# Designing a minibinder for Selenoprotein W

The target is Selenoprotein W from Euplotes crassus.

Target sequence: MDSTTKGHIVVNYCGGCGYLPKARYVQEAVENRFPGDFSFDLKADVGKTGRLEVTVFVGDDTEGKLVHSKDKGQGFVKDSNVDSVLDSIAALLE

Starting binder: HFNFYNANLSKEEIAIVYNYFVDRIRYLLIEKGLASEETIREIEKWMRESPDYVVEQGMSVAEMKDMMRDILAEYDPKLVKVVDEL

This is the structural model for those sequences.
């Protein structure tokens, strides 16, 4: 979408659970750390999935890399763990 | 049924009812001493950041309450019961 981006990030989240602000937090944190590097798609799940899942697509990759998953027990992305998520994203860009 | 509780709400009415419920949740958590002041502030902040989705989806009262239960449960499942008093 953006011709200058290094990748694309999809956040799949439970809208009916009230997780939109948690998905926006991820986008804001990534944009602050990697300004202009990523396009975003915040996708509300159909139904009450209880999930918040952050997938990064680098360059032309069609298979994403899951860098954070509430389903796998990592909880929300928040101040205490956000640097770890950002470091994982940085590693993918290398 | 044509009572107000089951009426289709306009987007403005949905926002008003939702914010009223947030006020009620905050009051009940304080009154019952169920969470620290910091936790109550975090819950309120989260709930007040959600109205865009609530309004966009045209949530019913039942759906609002279910979402509020999910938010409360992320802090402590015992808090969920306050939704029953809305």
């Amino acid at each position: 979408m953006d011709s200058t981006t290094k990748g694309h990030i999809v956040v799949n989240y439970c809208g009916g659970c009230g997780y939109l602000p948690k998905a926006r937090y991820v986008q804001e944190a990534v944009e602050n750390r990697f300004p202009g590097d990523f396009s975003f798609d915040l996708k509300a799940d159909v139904g009450k999935t209880g999930r918040l899942e952050v997938t990064v697509f680098v360059g032309d990759d069609t298979e994403g890399k899951l860098v954070h998953s509430k389903d796998k027990g990592q909880g929300f992305v928040k101040d205490s763990n956000v640097d770890s998520v950002l470091d994982s994203i940085a590693a993918l860009l290398e | 049924h044509f009572n107000f509780y089951n009426a289709n709400l306009s987007k403005e009415e949905i926002a008003i009812v939702y914010n009223y419920f947030v006020d009620r949740i905050r009051y009940l958590l304080i009154e019952k001493g169920l969470a620290s002041e910091e936790t109550i502030r975090e819950i309120e902040k989260w709930m007040r950041e959600s109205p865009d989705y609530v309004v966009e989806q045209g949530m019913s009262v039942a759906e609002m309450k279910d979402m509020m239960r999910d938010i409360l449960a992320e802090y402590d499942p015992k808090l969920v019961k306050v939704v029953d008093e809305l």

All structures and effects reported here are computed, not measured, with each effect resting on how a predicted interface scores.

1. Binder residue W46, in helix 2, hydrogen-bonds to the backbone of target G18 and packs against target Y19, P21, K22 and F76. What does W46F do? The variant is predicted to bind far worse, and the model cannot place it reliably on the target. Phenylalanine is aromatic, but it is smaller and lacks the indole NH, so it probably gives up both the hydrogen bond and part of the packing. The starting binder remains the template, the best design so far, on which each new variant is built.

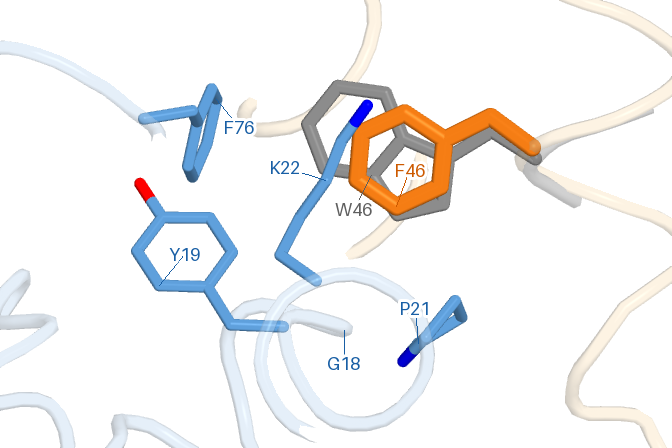
W46F beside target G18, Y19, P21, K22 and F76, with the old side chain gray, the new one orange and target residues blue. Dashes in these pictures mark polar contacts in a single prediction; a bond that most other predictions lack is treated as absent in the text.

2. Binder Y18 has no lasting target contact, S50 grazes target G18 and P21, D52 forms a salt bridge with target R24, and D70 packs on target C17 while pairing with target K48. How does Y18H/S50N/D52E/D70N compare? It is inferior by the score and is dropped. H18 stays out of contact, N50 packs on P21, and E52 keeps the salt bridge. N70 still lies against C17 and trades the K48 pairing for a hydrogen bond to the C17 backbone. No single mutation can be blamed.

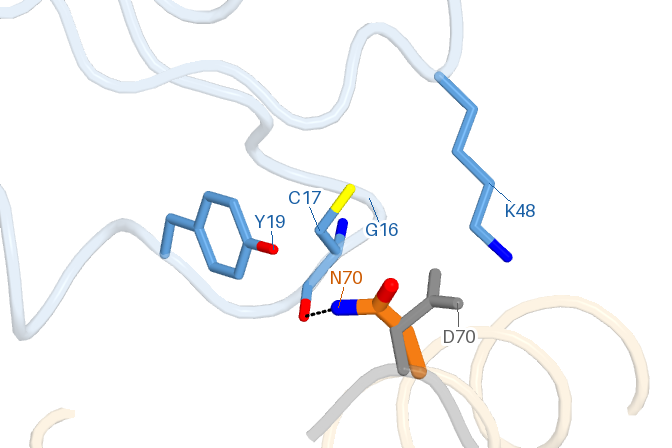
D70N with target G16, C17, Y19 and K48.

3. Y18 sits in the binder's helix 1, without a steady hold on the target. Does removing its hydroxyl with Y18F matter? The predicted effect is positive, and this variant becomes the template. F18 makes no steady target contact either, and binder M67 loses its packing on target C17, so the contacts do not explain the gain. An indirect effect on how the binder's helices pack is possible.

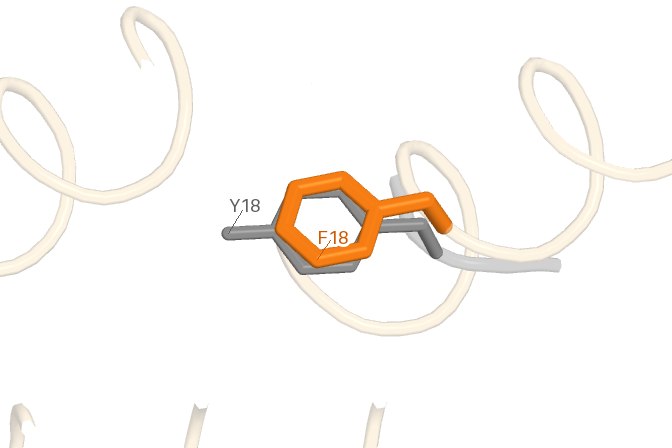
Y18F, with no target residue near enough to be shown.

4. Binder E49, in helix 2, rests against target P21. What happens when E49I puts a hydrophobic side chain there? The mutation is predicted to be strongly deleterious, leaving no dependable binding pose, and is discarded. Isoleucine might seem a natural partner for a proline ring, but it branches close to the backbone and may not fit where a flexible glutamate can bend toward solvent.

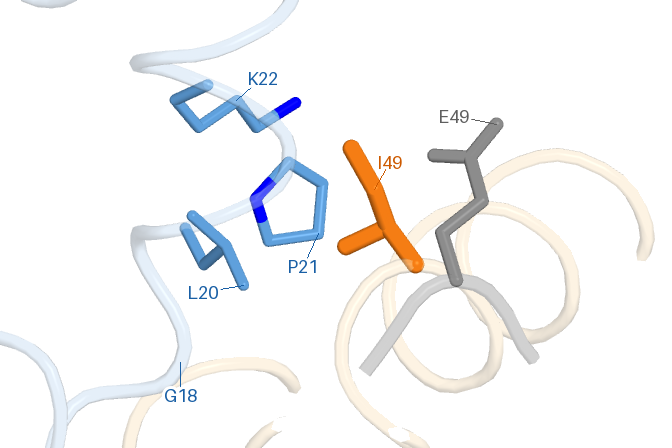
E49I overlaid on the earlier design's pose, with target G18, L20, P21 and K22.

5. Besides E49 on target P21, the binder has D66 brushing target K48 and D70 engaging target C17 and K48. Its E74 hydrogen-bonds to target Y19, pairs with target K70 and packs on target F76. What is the effect of E49R/D66L/D70E/E74R? Binding is predicted to be much worse, with no trustworthy complex, so the template stands. Removing acids and adding arginines near a lysine-bearing surface plausibly causes repulsion, though the individual contributions are unknown.

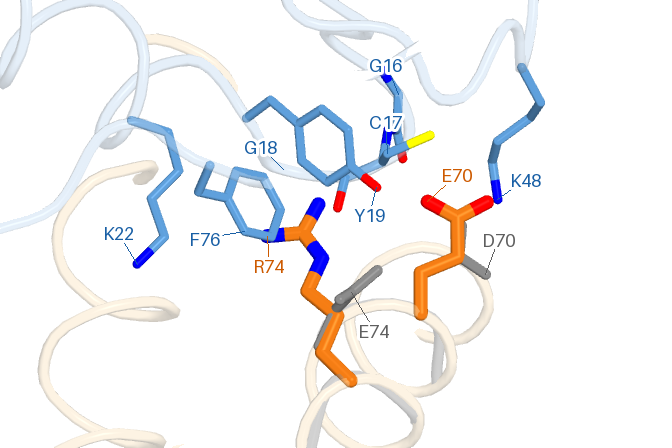
D70E and E74R superimposed on the earlier pose, with target G16, C17, G18, Y19, K22, K48 and F76.

6. Binder E49 touches target P21, D52 pairs with target R24, the loop residue M59 skims target G16, and E74 meets target Y19, K70 and F76. How does E49G/D52N/M59W/E74I fare? By the score it is far inferior and is rejected. Its position on the target is uncertain. D52N and E74I both remove charges that formed salt bridges, a likely cost, and the bulky tryptophan could add to it.

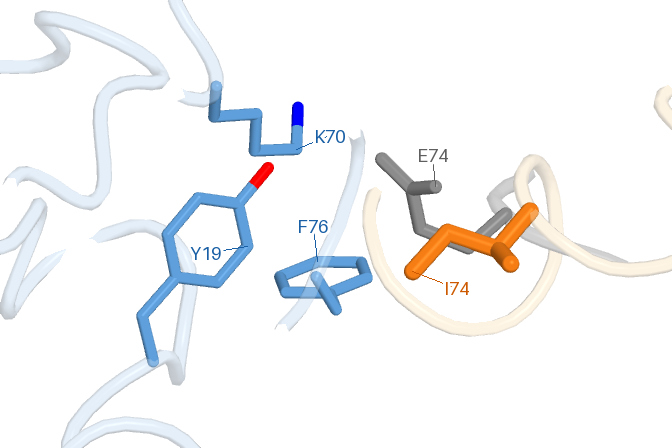
E74I placed on the earlier pose, with target Y19, K70 and F76.

7. Binder S50 lightly touches target G18 and P21, while M67, in helix 3, packs on G18. What comes of enlarging both with S50I/M67F? The predicted effect is strongly negative, and without a reliable pose the pair is set aside. Target glycines expose their backbone to close approach, and a branched isoleucine or a rigid ring may hold the binder too far away. Either mutation could be responsible.

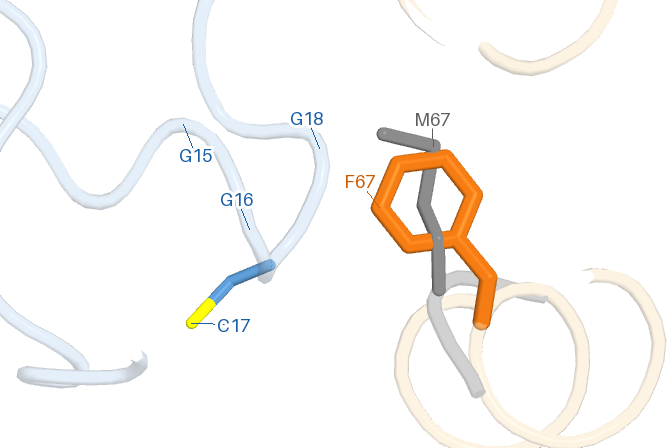
M67F near target G15, G16, C17 and G18.

8. Binder S50 makes only glancing contact with target G18 and P21. What does S50N do by itself? This variant is predicted to bind worse and is not kept. N50 does pack on both residues, but binder Y53 loses its contact with target L20. In this setting, the larger side chain may gain local packing by nudging helix 2 out of its preferred position.

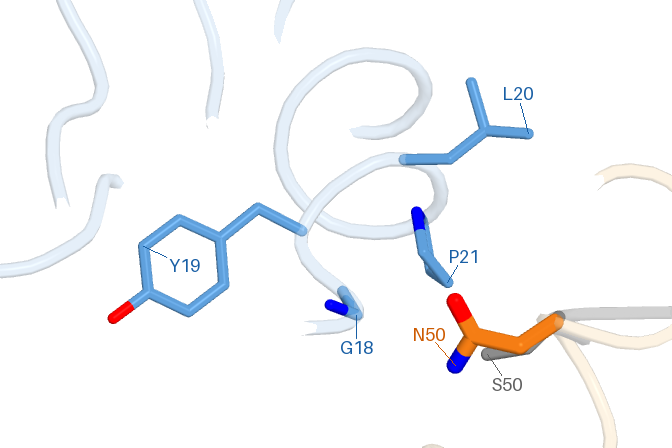
S50N with target G18, Y19, L20 and P21.

9. How does the binder respond when E49G removes the side chain that leans on target P21? The change is predicted to be about neutral, and the template keeps E49. G49 only grazes target P21 and R24, while binder Y53 gains a hydrogen bond to the backbone of target G16. Either the glutamate contributes little or the new bond offsets its loss.

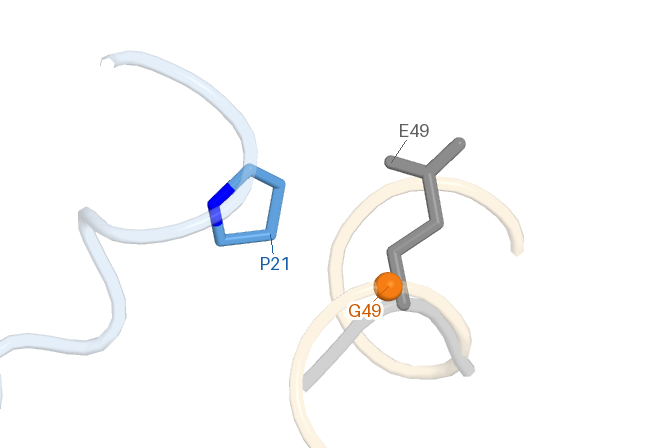
E49G next to target P21.

10. In helix 3, binder I71 lies at the edge of target C17 and G18, and E74 engages target Y19, K70 and F76. What follows from I71T/E74P? The pair is predicted to be highly deleterious and is abandoned, as no convincing complex emerges. Proline cannot reproduce the glutamate's polar contacts and tends to disrupt helices, which makes it the likelier cause. Threonine may also weaken the binder's hydrophobic packing.

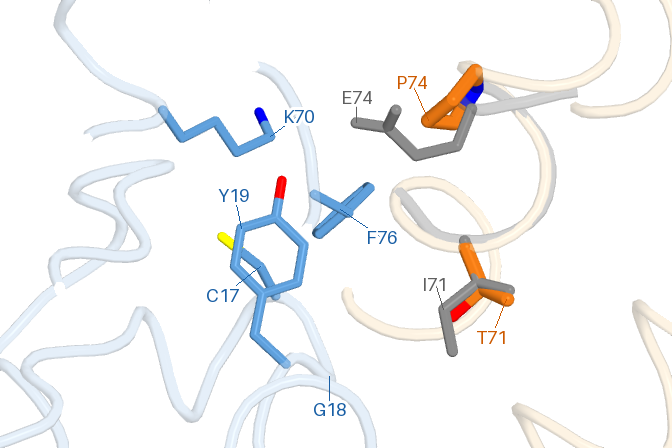
E74P and I71T overlaid on the earlier pose, with target C17, G18, Y19, K70 and F76.

11. Binder E44 has no persistent target contact, whereas D70 packs on target C17 and forms a salt bridge with target K48. How does E44D/D70N compare? It is predicted to bind better, and both mutations enter the template. D44 remains out of contact. N70 gives up the salt bridge but keeps the packing and hydrogen-bonds to the C17 backbone. An amide can donate a hydrogen bond where a carboxylate cannot, which may suit this spot. Still, D70N is not tested alone, and it also appears in the inferior variant 2.

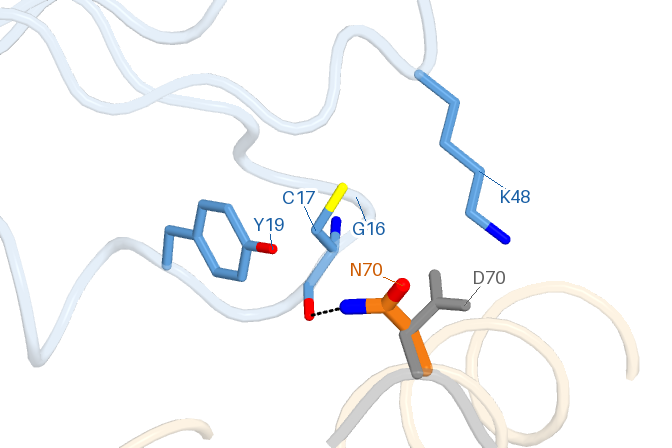
D70N beside target G16, C17, Y19 and K48.

12. Binder E31, in helix 1, makes no steady contact, and E49 still packs on target P21. What does E31R/E49G bring? The score is essentially unchanged, so neither mutation is adopted. R31 does not engage the target, and G49 just brushes target P21 and R24. Binder Y53 again bonds to the backbone of target G16, but it loses its packing on target A44. These changes may roughly cancel.

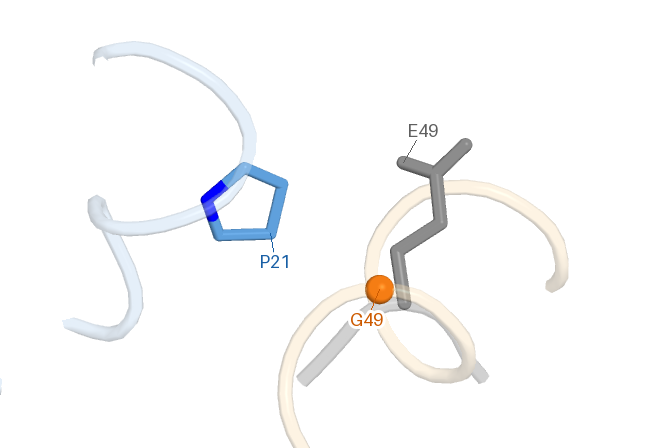
E49G with target P21.

13. Binder W46 bonds to target G18 and packs on Y19, P21, K22 and F76. Binder Y53 covers target G15, L20 and A44, S50 grazes target G18 and P21, and M67 rests on G18. What is the result of W46L/S50T/Y53G/M67R? The variant is far inferior by the score, has no credible pose and goes no further. Losing both aromatics probably strips away much of the packing surface, and the arginine brings a charge against an uncharged patch.

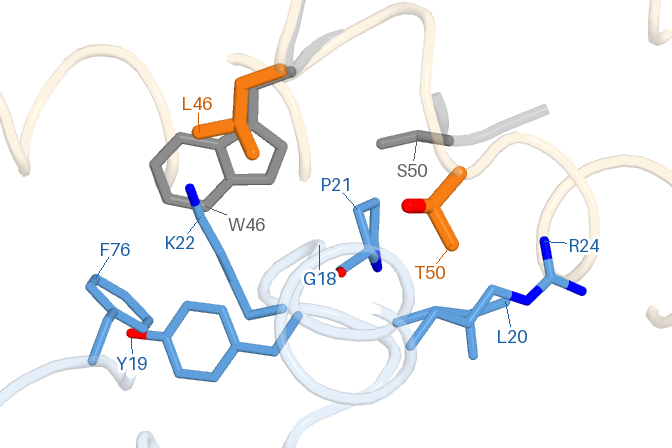
W46L and S50T superimposed on the earlier pose, with target G18, Y19, L20, P21, K22, R24 and F76.

14. Binder Y5 and F21 have no steady target contacts, E49 packs on target P21, and S50 skims target G18 and P21. How does Y5E/F21L/E49G/S50N perform? The combination is predicted to be beneficial and becomes the template. E5 and L21 stay out of contact, G49 grazes target L20, P21 and R24, and N50 packs on G18 and P21. Binder Y53 gains packing and a backbone hydrogen bond at target G16, while binder E74 loses its bond to target Y19. Since E49G alone is neutral and S50N alone is deleterious by the score, the glycine may make room for the asparagine to settle. Y5E, F21L or the template's intervening changes could also contribute.

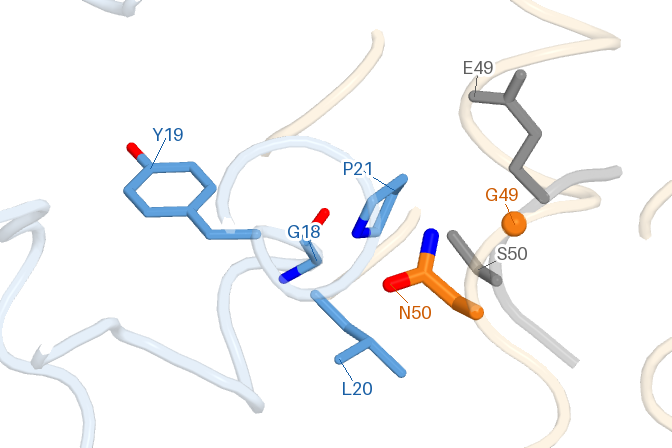
S50N and E49G with target G18, Y19, L20 and P21.

15. Binder G49 now makes only faint contact with target L20, P21 and R24. What happens with G49L? Predicted binding is much worse, and glycine stays. L49 packs on P21, as does binder W46, so added contact is no guarantee of improvement. Together with E49I, this suggests that the site accommodates bulky hydrophobic side chains poorly, although it tolerates glycine or a flexible glutamate.

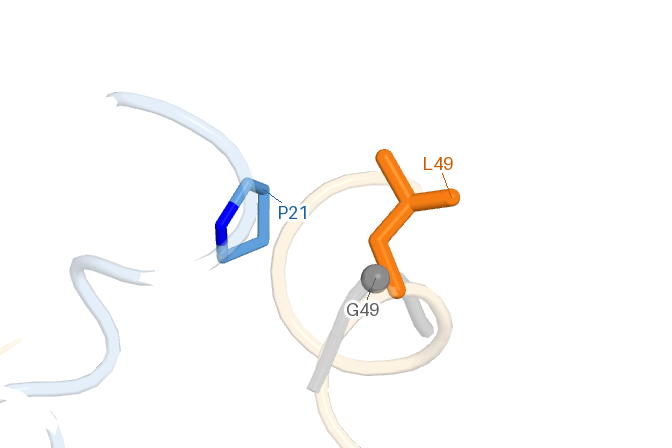
G49L beside target P21.

16. Binder G49 lies lightly against target L20, P21 and R24, N50 packs on target G18 and P21, M67 packs on target G16 and G18, and P77 has no steady contact. What does G49E/N50G/M67F/P77D do? Its predicted effect is strongly negative, and the template is unchanged. The model finds no reliable arrangement. N50G removes a packing side chain, and M67F recurs from variant 7, hinting that a ring fits poorly against the target's glycines. Neither is isolated.

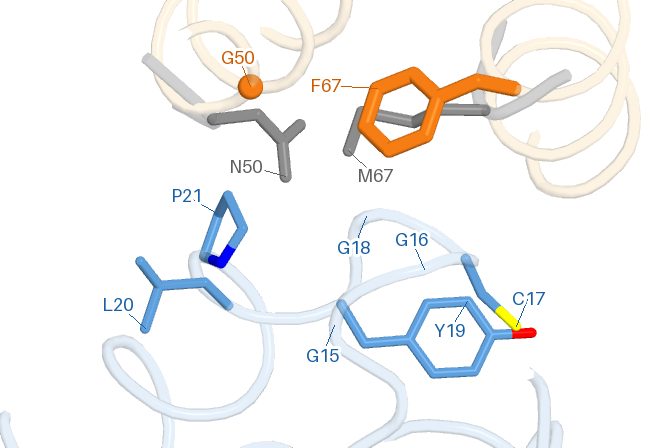
M67F and N50G with target G15, G16, C17, G18, Y19, L20 and P21.

17. Binder D66, in helix 3, only just reaches target K48. Does D66L change anything? It is predicted to be roughly neutral and is not carried forward. L66 makes no steady target contact, so this position appears peripheral. The result also suggests that D66L is not the main liability in variant 5.

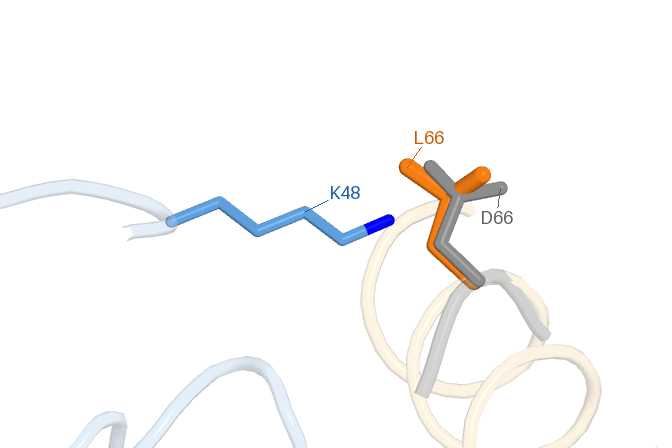
D66L near target K48.

18. Binder N50 packs on target G18 and P21 from within helix 2. What is the effect of N50P? The variant is predicted to bind far worse and is discarded. P50 loses both packing contacts and merely grazes target L20. Proline lacks the backbone NH that a helix needs, so it probably distorts the segment carrying binder W46 and Y53.

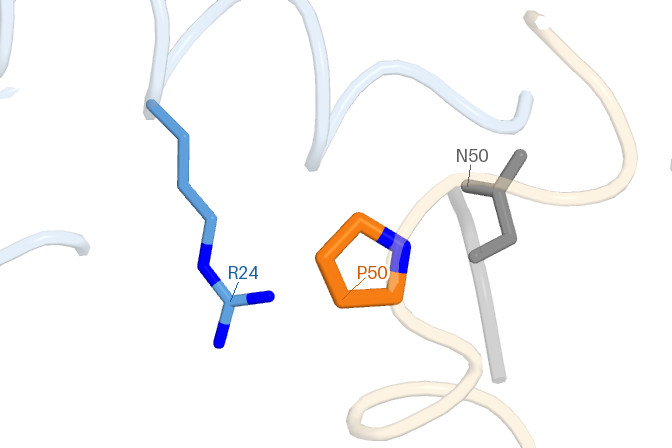
N50P with target R24, the old binder being laid onto the new pose.

19. Binder N50 sits on target G18 and P21, and D52 pairs with target R24. How does N50S/D52E compare? It is inferior by the score, so the template is retained. S50 touches G18 and P21 only lightly, and E52 preserves the salt bridge. Binder W46 gains packing on P21, while Y53 loses target A44. Weaker packing at position 50 may explain the decline, but D52E, also present in variant 2, could share the blame.

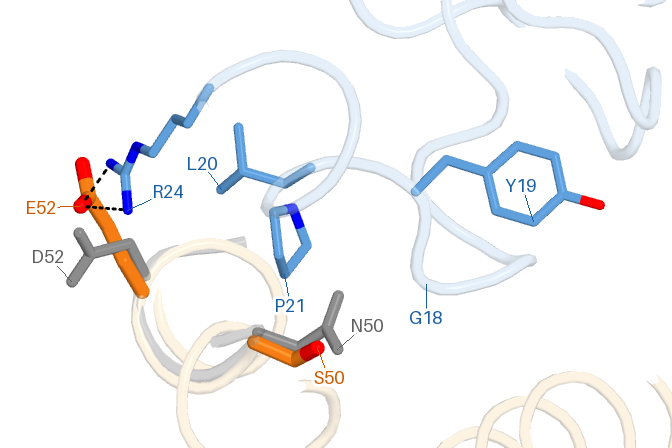
N50S and D52E with target G18, Y19, L20, P21 and R24.

The best design overall is variant 14, which carries Y5E/Y18F/F21L/E44D/E49G/S50N/D70N relative to the start. It is predicted to bind far better than the starting binder, and its interface is modelled with confidence.

Final binder: HFNFENANLSKEEIAIVFNYLVDRIRYLLIEKGLASEETIREIDKWMRGNPDYVVEQGMSVAEMKDMMRNILAEYDPKLVKVVDEL

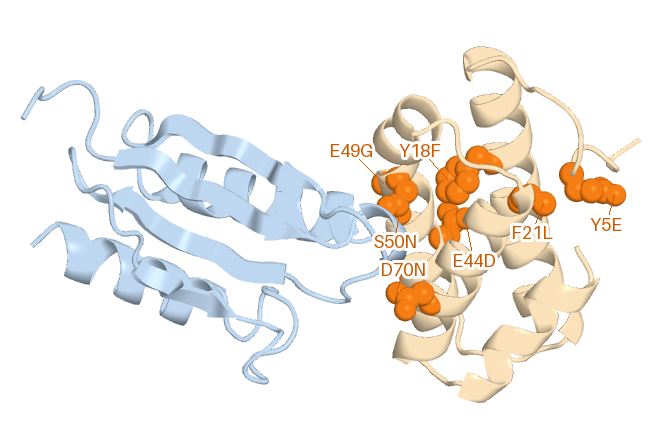
The final complex, with the target pale blue, the binder pale orange and side chains that differ from the start shown as orange spheres.

The predictions favor a binder whose helices 2 and 3 fit closely against the target's glycine-rich stretch from G15 to K22. Binder position 46 calls for tryptophan, which bonds to the backbone of target G18 and packs on target Y19, K22 and F76. Tyrosine at 53 covers target G15, G16, L20 and A44 and bonds to the G16 backbone. Asparagine at 50 packs on target G18 and P21, and is favored only in the later background that includes glycine at 49.

The best design also keeps aspartate at 52 for target R24, a flexible methionine at 67 against target G16 and G18, asparagine at 70 for the backbone of target C17, and glutamate at 74 against target F76. Support for these choices comes only from contacts and combined mutations.

The predictions argue against shrinking W46, placing isoleucine or leucine at 49, or putting proline at 50. Less directly, they disfavor phenylalanine at 67 and replacing the acid at 74. They reward close backbone contact more readily than added hydrophobic bulk, and Y18F shows that a position away from the interface can matter too.